# Mutations at the interface of a nanobody with YaaA

Target, the S4 domain-containing protein YaaA (Terrabacteria group): MQIKIYTGYITLGQLLKFAGLIDTGGQVKEFIAGNSILINGEATEQRGKKIYAGDVVQINKTVFTITR

Starting binder, a 125-residue nanobody (VHH): QVQLVESGGGLVQAGGSLRLSCAASGFTLDNYTVAWFRRAPGKEREFVAAIFMIFGRTYYADSVKGRFTISRDHAKNTVSLQMNSLRPEDTAVYYCAAIQGIPKDIREGDDYNYWGQGTRVTVSA

In silico complex, binder last:
């Protein structure tokens, strides 16, 4: 599954907010405590983590590729 | 071939309800952001509601929040807009719009790539 973005990148916090999984960026650490987030197979806790075209994002069982 | 088609418009008295539908053909909406915009006579197009199809997150203009509900149906490849407590000010042509993924600004019509022809909603006093 592919998700197109129209900027140079999107941050993890922006992605989670747009998806409705969090309401504010301050909630990223709480979200990660109860959920699994991998970017290109690596766990992250940083709301500011930049996600570029070609990156593979996994949120729990949902896997998608960011495209431009 | 690739198209969005709105349906469900009509004439209704103030306080009534209508349900609009937007059906996509020639492509699937599964990884799209889908929005409703409206244009009232003599006014500029305005944002009404949007849904991010993958996760179901919804967005609403302040003027319709609490009265309108946007929903998705992946199996039917459709998005619906349930409009309750309609007012004369809701009179407009309602347009369905879609863009793949995450637009720069979900409320900006110029960010959307596909547009339907619109369905007319008239709310009488």
């Amino acid at each position: 599954m592919q998700i197109k973005i129209y900027t140079g990148y999107i941050t993890l916090g922006q992605l989670l907010k747009f998806a409705g999984l969090i309401d504010t960026g301050g909630q990223v650490k709480e979200f990660i405590a109860g959920n699994s987030i991998l970017i290109n197979g690596e766990a992250t806790e940083q709301r500011g983590k930049k996600i570029y075209a070609g990156d593979v994002v996994q949120i729990n069982k949902t896997v998608f590729t960011i495209t431009r | 071939q690739v198209q969005l088609v709105e349906s469900g418009g009509g004439l209704v008295q103030a306080g009534g309800s209508l349900r609009l539908s937007c059906a996509a053909s020639g492509f699937t909406l599964d990884n799209y952001t889908v929005a409703w915009f409206r244009r009232a006579p003599g006014k500029e197009r305005e944002f009404v509601a949007a849904i991010f199809m993958i996760f179901g997150r919804t967005y609403y203009a302040d003027s319709v929040k609490g009265r309108f509900t946007i929903s998705r149906d992946h199996a039917k490849n459709t998005v619906s807009l349930q409009m309750n407590s309609l007012r004369p000010e809701d009179t407009a042509v309602y347009y369905c719009a879609a863009i793949q993924g995450i637009p720069k600004d979900i409320r900006e019509g110029d960010d959307y790539n596909y547009w339907g022809q619109g369905t007319r909603v008239t709310v009488s006093a």

The modelled site on YaaA combined the N-terminal segment, Met1 to Thr7, with helical residues Lys17 to Ala19, the following Gly20 and the nearby Phe64. The binder's CDR3 paired with the N-terminal strand through a backbone hydrogen bond, CDR2 covered the end of the helix, and both loops met target Phe18. CDR1 reached target Gln2. Numbering was sequential along each chain and followed no antibody scheme.

All structures and outcomes described here were computed predictions, and none was measured in a laboratory. Each mutant was made from, and compared with, the best design up to that point, termed the parent.

## CDR2 at the helix end and CDR3 along the strand

Introduced into the binder, R57Q gave a predicted affinity that was essentially conserved, and the parent was retained. Binder Arg57 had lain against target Ala19 and Gly20 and donated a hydrogen bond to the backbone of target Lys17. Glutamine kept the packing without that bond, suggesting that the bond contributed little overall.

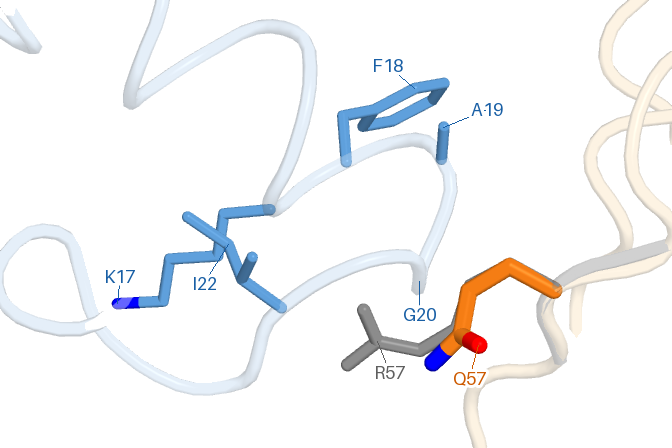
R57Q beside target Lys17 to Gly20, with the old side chain in gray, the new one in orange and target residues in blue. In every panel, a dashed line is a polar contact in that particular model; only those that persist from model to model count as bonds in the text.

Given I102Q, the mutant was expected to fall far short of the parent in binding YaaA. Binder Ile102 had rested against target Ile3 and Phe18 while its backbone bonded to that of target Lys4. With glutamine, the binder could not be placed reliably, probably because a polar amide was a poor partner for these hydrophobic side chains.

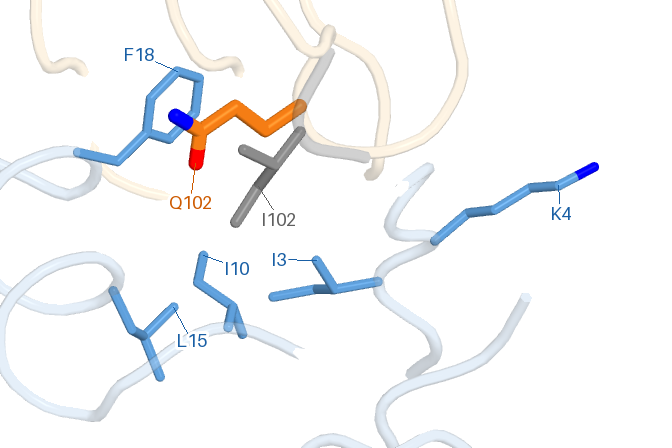
I102Q laid onto the parent's pose, with target Ile3, Lys4, Ile10, Leu15 and Phe18.

The computed affinity conferred by R57Y trailed that of the parent by a wide margin. Tyrosine lost the bond to target Lys17 but touched target Phe18 as well as Ala19 and Gly20. Binder Thr33 also reached Phe18, and binder Phe52 exchanged target Ala19 for Ile3. These contacts did not readily explain so large a loss, although a rigid ring may have crowded the helix end.

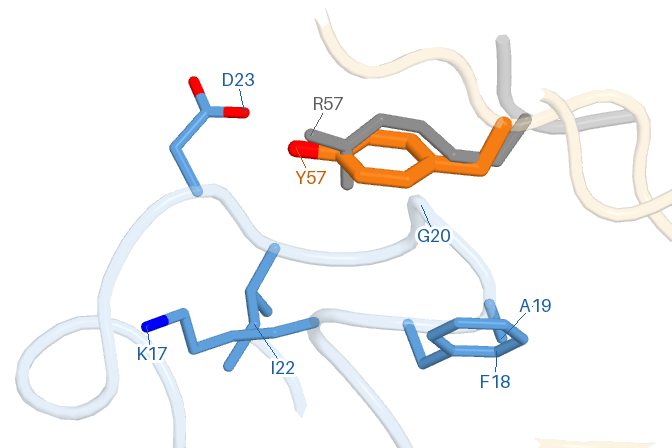
R57Y with target Lys17 to Gly20, Ile22 and Asp23.

Put simply, G101W was predicted to make the binder hold YaaA much less tightly. Gly101, in CDR3, had only grazed target Ile3, Lys4 and Phe18, and the tryptophan mutant had no dependable binding mode. The sparse contact of glycine may have reflected a close approach of the loop to the target, with no room for an indole ring.

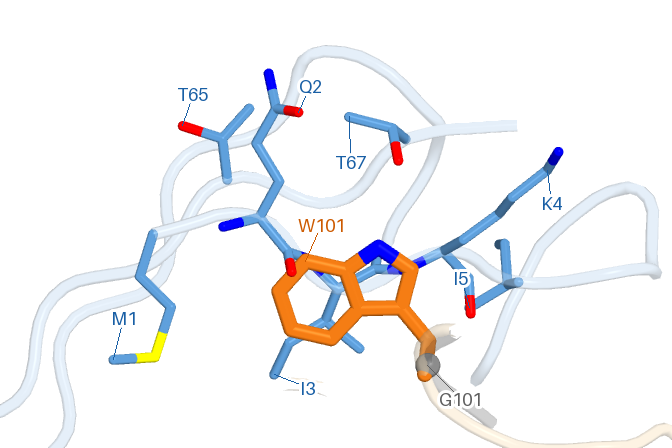
G101W laid onto the parent's pose, with target Met1 to Ile5, Thr65 and Thr67.

By the model's reckoning, the G101E mutant was a far weaker binder than the parent. The glancing contacts of glycine again gave way to an uncertain placement of the binder. Since glutamate is smaller and more flexible than tryptophan, the difficulty appeared to extend beyond very bulky residues, though its charge could have added a penalty.

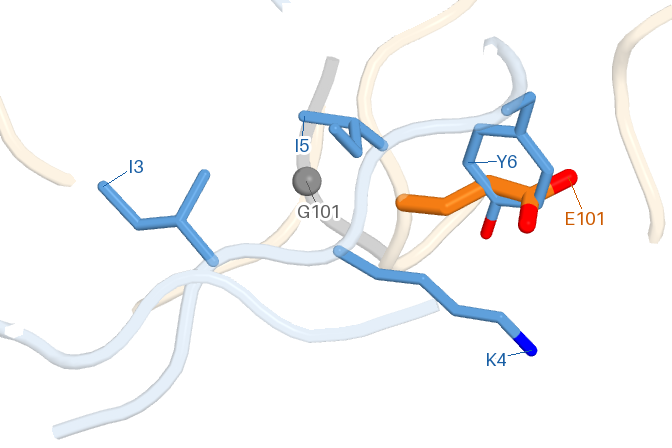
G101E laid onto the parent's pose, with target Ile3 to Tyr6.

Once introduced, R57K left the predicted affinity about the same and was not carried forward. Lysine preserved the charge and the contact with target Ala19 and Gly20, but not the bond to target Lys17. Elsewhere, binder Gln100 gained a hydrogen bond to the backbone of target Lys4. As with glutamine, the arginine's bond seemed dispensable.

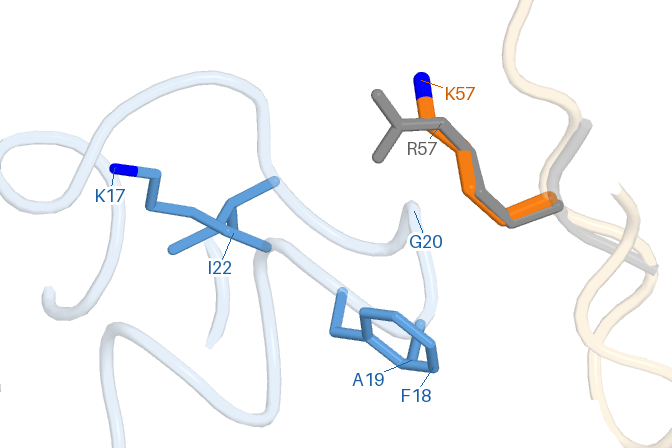
R57K with target Lys17 to Gly20 and Ile22.

## The CDR2 and CDR3 loops around target Phe18

With F52I, the mutant was expected to bind less well than the parent. Phe52, in CDR2, had contacted target Phe18 and Ala19, whereas isoleucine reached only Phe18. Binder Phe55 picked up target Ile3 and Phe18, but binder Ile54 lost Ile3, and the hydrogen bonds from binder Asn31 to target Gln2 and binder Arg57 to target Lys17 disappeared. The smaller, branched side chain apparently changed how the loops were seated.

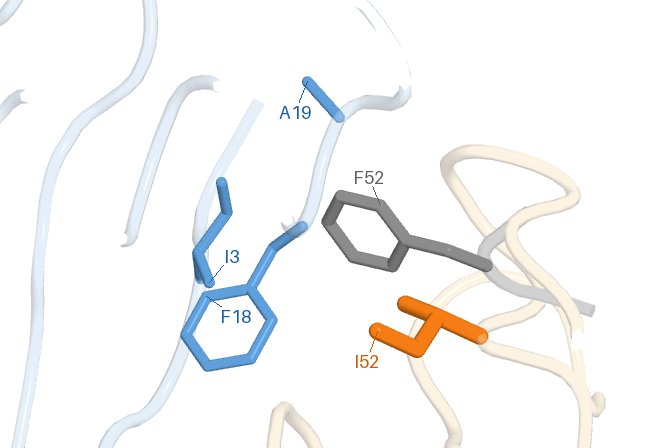
F52I with target Ile3, Phe18 and Ala19.

The modelled affinity conferred by G109P roughly equalled that of the parent, which was kept. Neither glycine nor proline at this CDR3 position made lasting contact with YaaA. This part of the loop seemed to accept a more constrained backbone without benefiting from it.

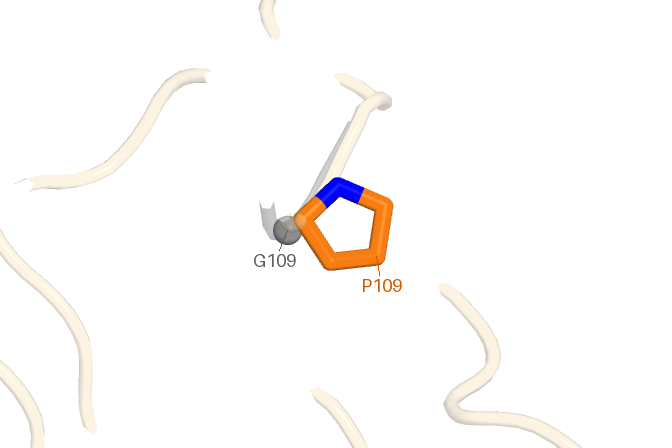
G109P, with no target residue near enough to be drawn.

In plain terms, I102N was predicted to loosen the binder's grip greatly. Isoleucine had supplied nonpolar contact with target Ile3 and Phe18 beside its backbone bond to target Lys4, but asparagine yielded no trustworthy arrangement of the complex. Together with I102Q, this suggested a need for a hydrophobic side chain, since amides of either length could in principle have made the backbone bond.

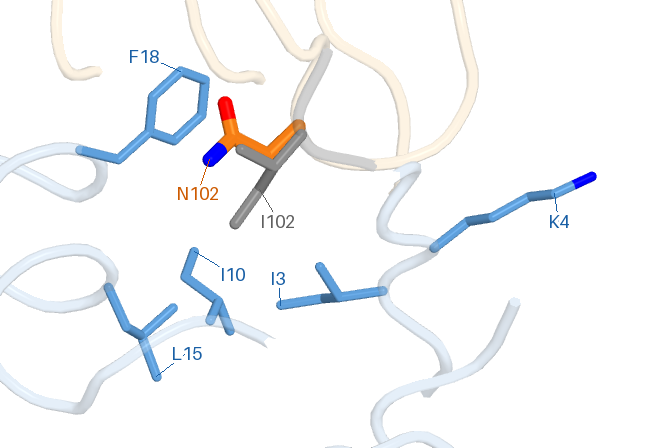
I102N laid onto the parent's pose, with target Ile3, Lys4, Ile10, Leu15 and Phe18.

As the model judged it, the R57G mutant was a stronger binder than the parent, and it became the new parent. The arginine's contacts were replaced by a hydrogen bond between the backbones of binder Gly57 and target Ala19, and binder Tyr59 now bonded to the backbone of target Lys17. Binder Thr33 also gained target Phe18, and binder Phe52 gained target Ile3, but both contacts had appeared in R57Y and were unlikely to suffice alone. Removing the side chain probably let the CDR2 backbone settle against the helix end in a way that arginine, glutamine, lysine and tyrosine did not.

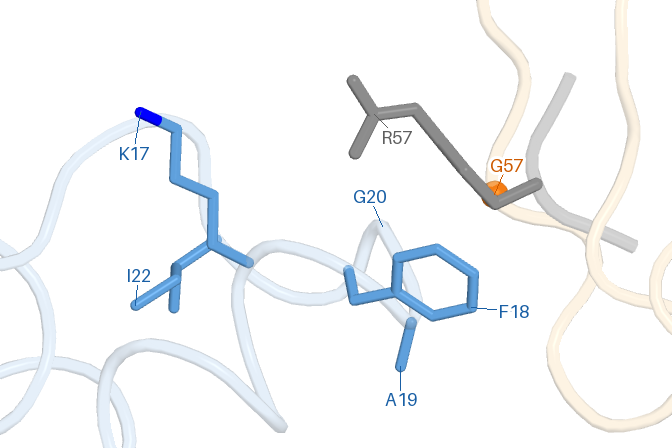
R57G with target Lys17 to Gly20 and Ile22.

Introduced into this new parent, G101R gave a predicted affinity that was severely compromised. Where glycine had brushed target Ile3, Lys4 and Phe18, arginine left the binder without a well-defined position. Aromatic, acidic and basic replacements had now fared alike, pointing to limited space, or a backbone conformation suited to glycine, more than to charge.

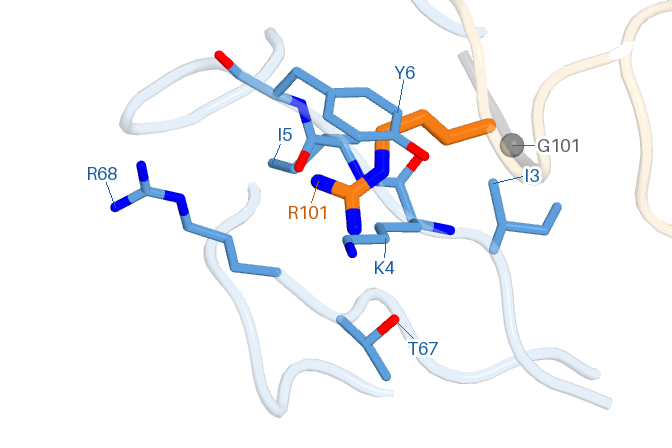
G101R laid onto the parent's pose, with target Ile3 to Tyr6, Thr67 and Arg68.

## CDR1 and CDR2 at the N terminus and adjoining surface

Given I54P, the mutant was expected to surpass the parent in binding YaaA, and the mutation was carried forward with R57G. Proline at this CDR2 position contacted target Met1 and Ile3, just as isoleucine had, while binder Asn31 newly lay against Met1. With so little change in contacts, the gain may have come from proline holding the loop in a suitable shape while keeping its surface nonpolar.

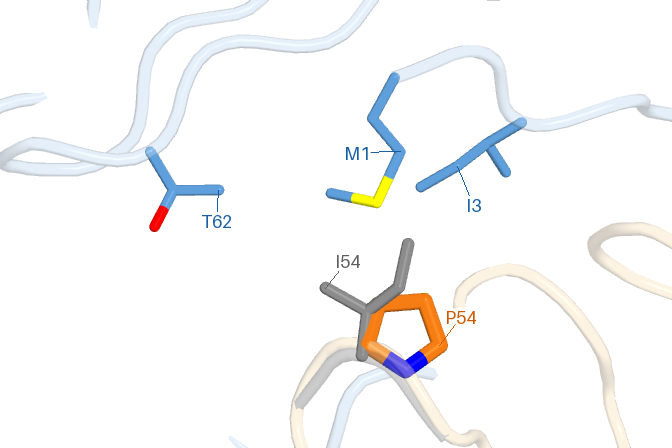
I54P with target Met1, Ile3 and Thr62.

The predicted affinity conferred by F52R lagged far behind that of the R57G+I54P parent. Binder Phe52 had by then bridged target Ile3, Phe18 and Ala19, and no reliable complex emerged with arginine in its place. Burying a charged group against this hydrophobic patch was presumably costly.

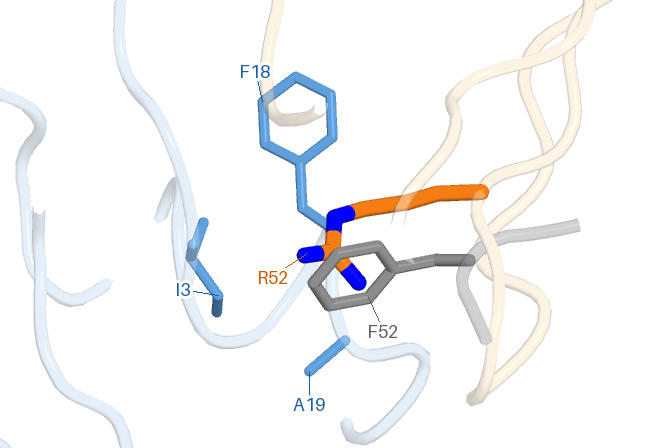
F52R with target Ile3, Phe18 and Ala19.

Simply stated, D30S was predicted to leave the binder holding YaaA about as tightly as before, and it was not adopted. Aspartate and serine at this CDR1 position both made only marginal contact with target Met1. The negative charge therefore seemed unimportant at this edge of the site.

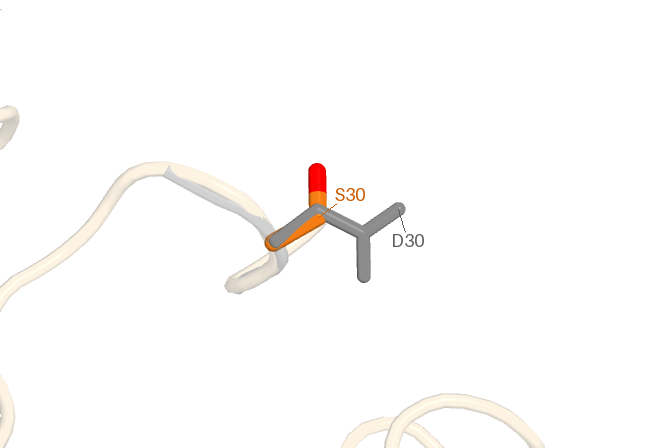
D30S, with no target residue near enough to be drawn.

In the model's estimation, the D30P mutant was a weaker binder than the parent. Proline skimmed target Met1 much as aspartate had, so the contacts did not account for the decline. Because serine was tolerated, an unfavorable constraint on the CDR1 backbone was one possible cause.

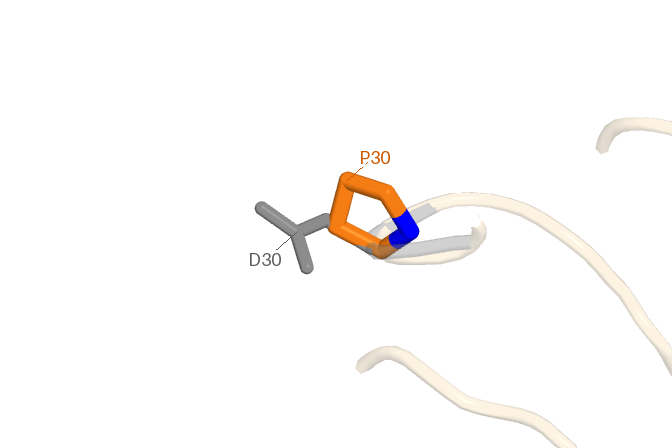
D30P, with no target residue near enough to be drawn.

Placed in the binder, F55R sharply reduced the predicted affinity. Phe55, in CDR2, had nestled among target Ala19, Leu21, Thr62 and Phe64 in the parent, whereas the arginine mutant could not be positioned with any certainty. This largely nonpolar surface probably suited an aromatic ring and offered little to compensate for a buried charge.

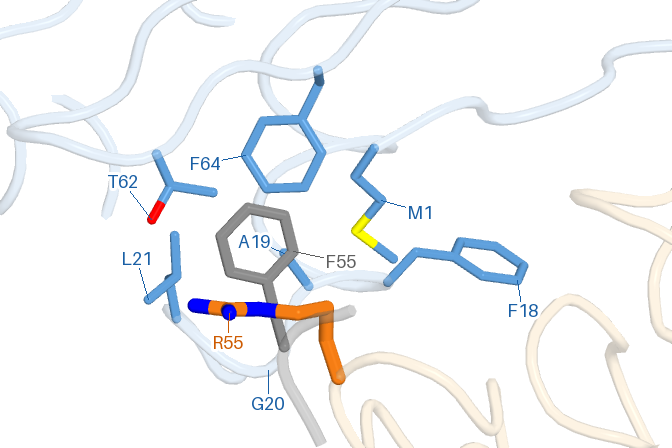
F55R with target Met1, Phe18 to Leu21, Thr62 and Phe64.

Carrying F52H, the mutant was expected to fall well short of the parent in binding YaaA. Histidine still touched target Phe18 and added a hydrogen bond to its backbone, but lost target Ile3 and Ala19. Binder Phe55 gained target Met1 and Ile3, while binder Asn31 and Pro54 lost Met1, and Asn31 lost its bond to target Gln2. The new bond apparently could not make up for a smaller, more polar ring and the accompanying rearrangement.

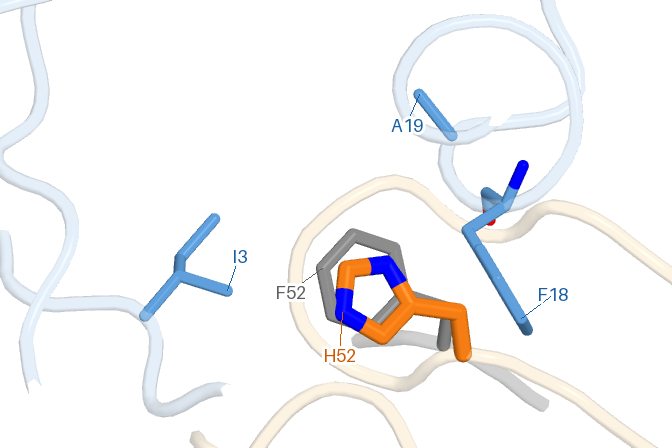
F52H with target Ile3, Phe18 and Ala19.

## The interface as a whole

The best design carried R57G+I54P. It was predicted to bind far better than the starting nanobody, and its interface was modelled with confidence.

Final binder: QVQLVESGGGLVQAGGSLRLSCAASGFTLDNYTVAWFRRAPGKEREFVAAIFMPFGGTYYADSVKGRFTISRDHAKNTVSLQMNSLRPEDTAVYYCAAIQGIPKDIREGDDYNYWGQGTRVTVSA

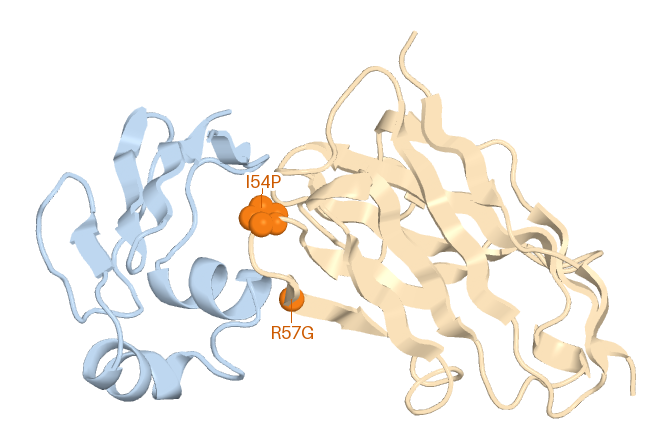
The final complex, with YaaA in pale blue, the binder in pale orange and the changes from R57G+I54P as orange spheres.

Overall, the predictions favored hydrophobic coverage of target Ile3, Phe18 and Ala19, supported by hydrogen bonds to the target backbone. In the binder, this meant phenylalanine at positions 52 and 55 and isoleucine at 102. Binder Thr33, Tyr59, Pro103 and Ile106 also surrounded target Phe18, and binder Asn31, Ile99, Gln100 and Lys104 lined the target's N-terminal segment, but none of these was tested by mutation.

Loop shape appeared to matter as well. The predictions favored glycine at binder position 57, where the backbone bonded to the helix end, glycine at 101 beside the strand, and proline at 54. They were indifferent to serine at 30 and proline at 109. The choices to avoid, by the same predictions, were arginine at 52 or 55, isoleucine or histidine at 52, polar amides at 102, tyrosine at 57, proline at 30, and bulky or charged side chains at 101.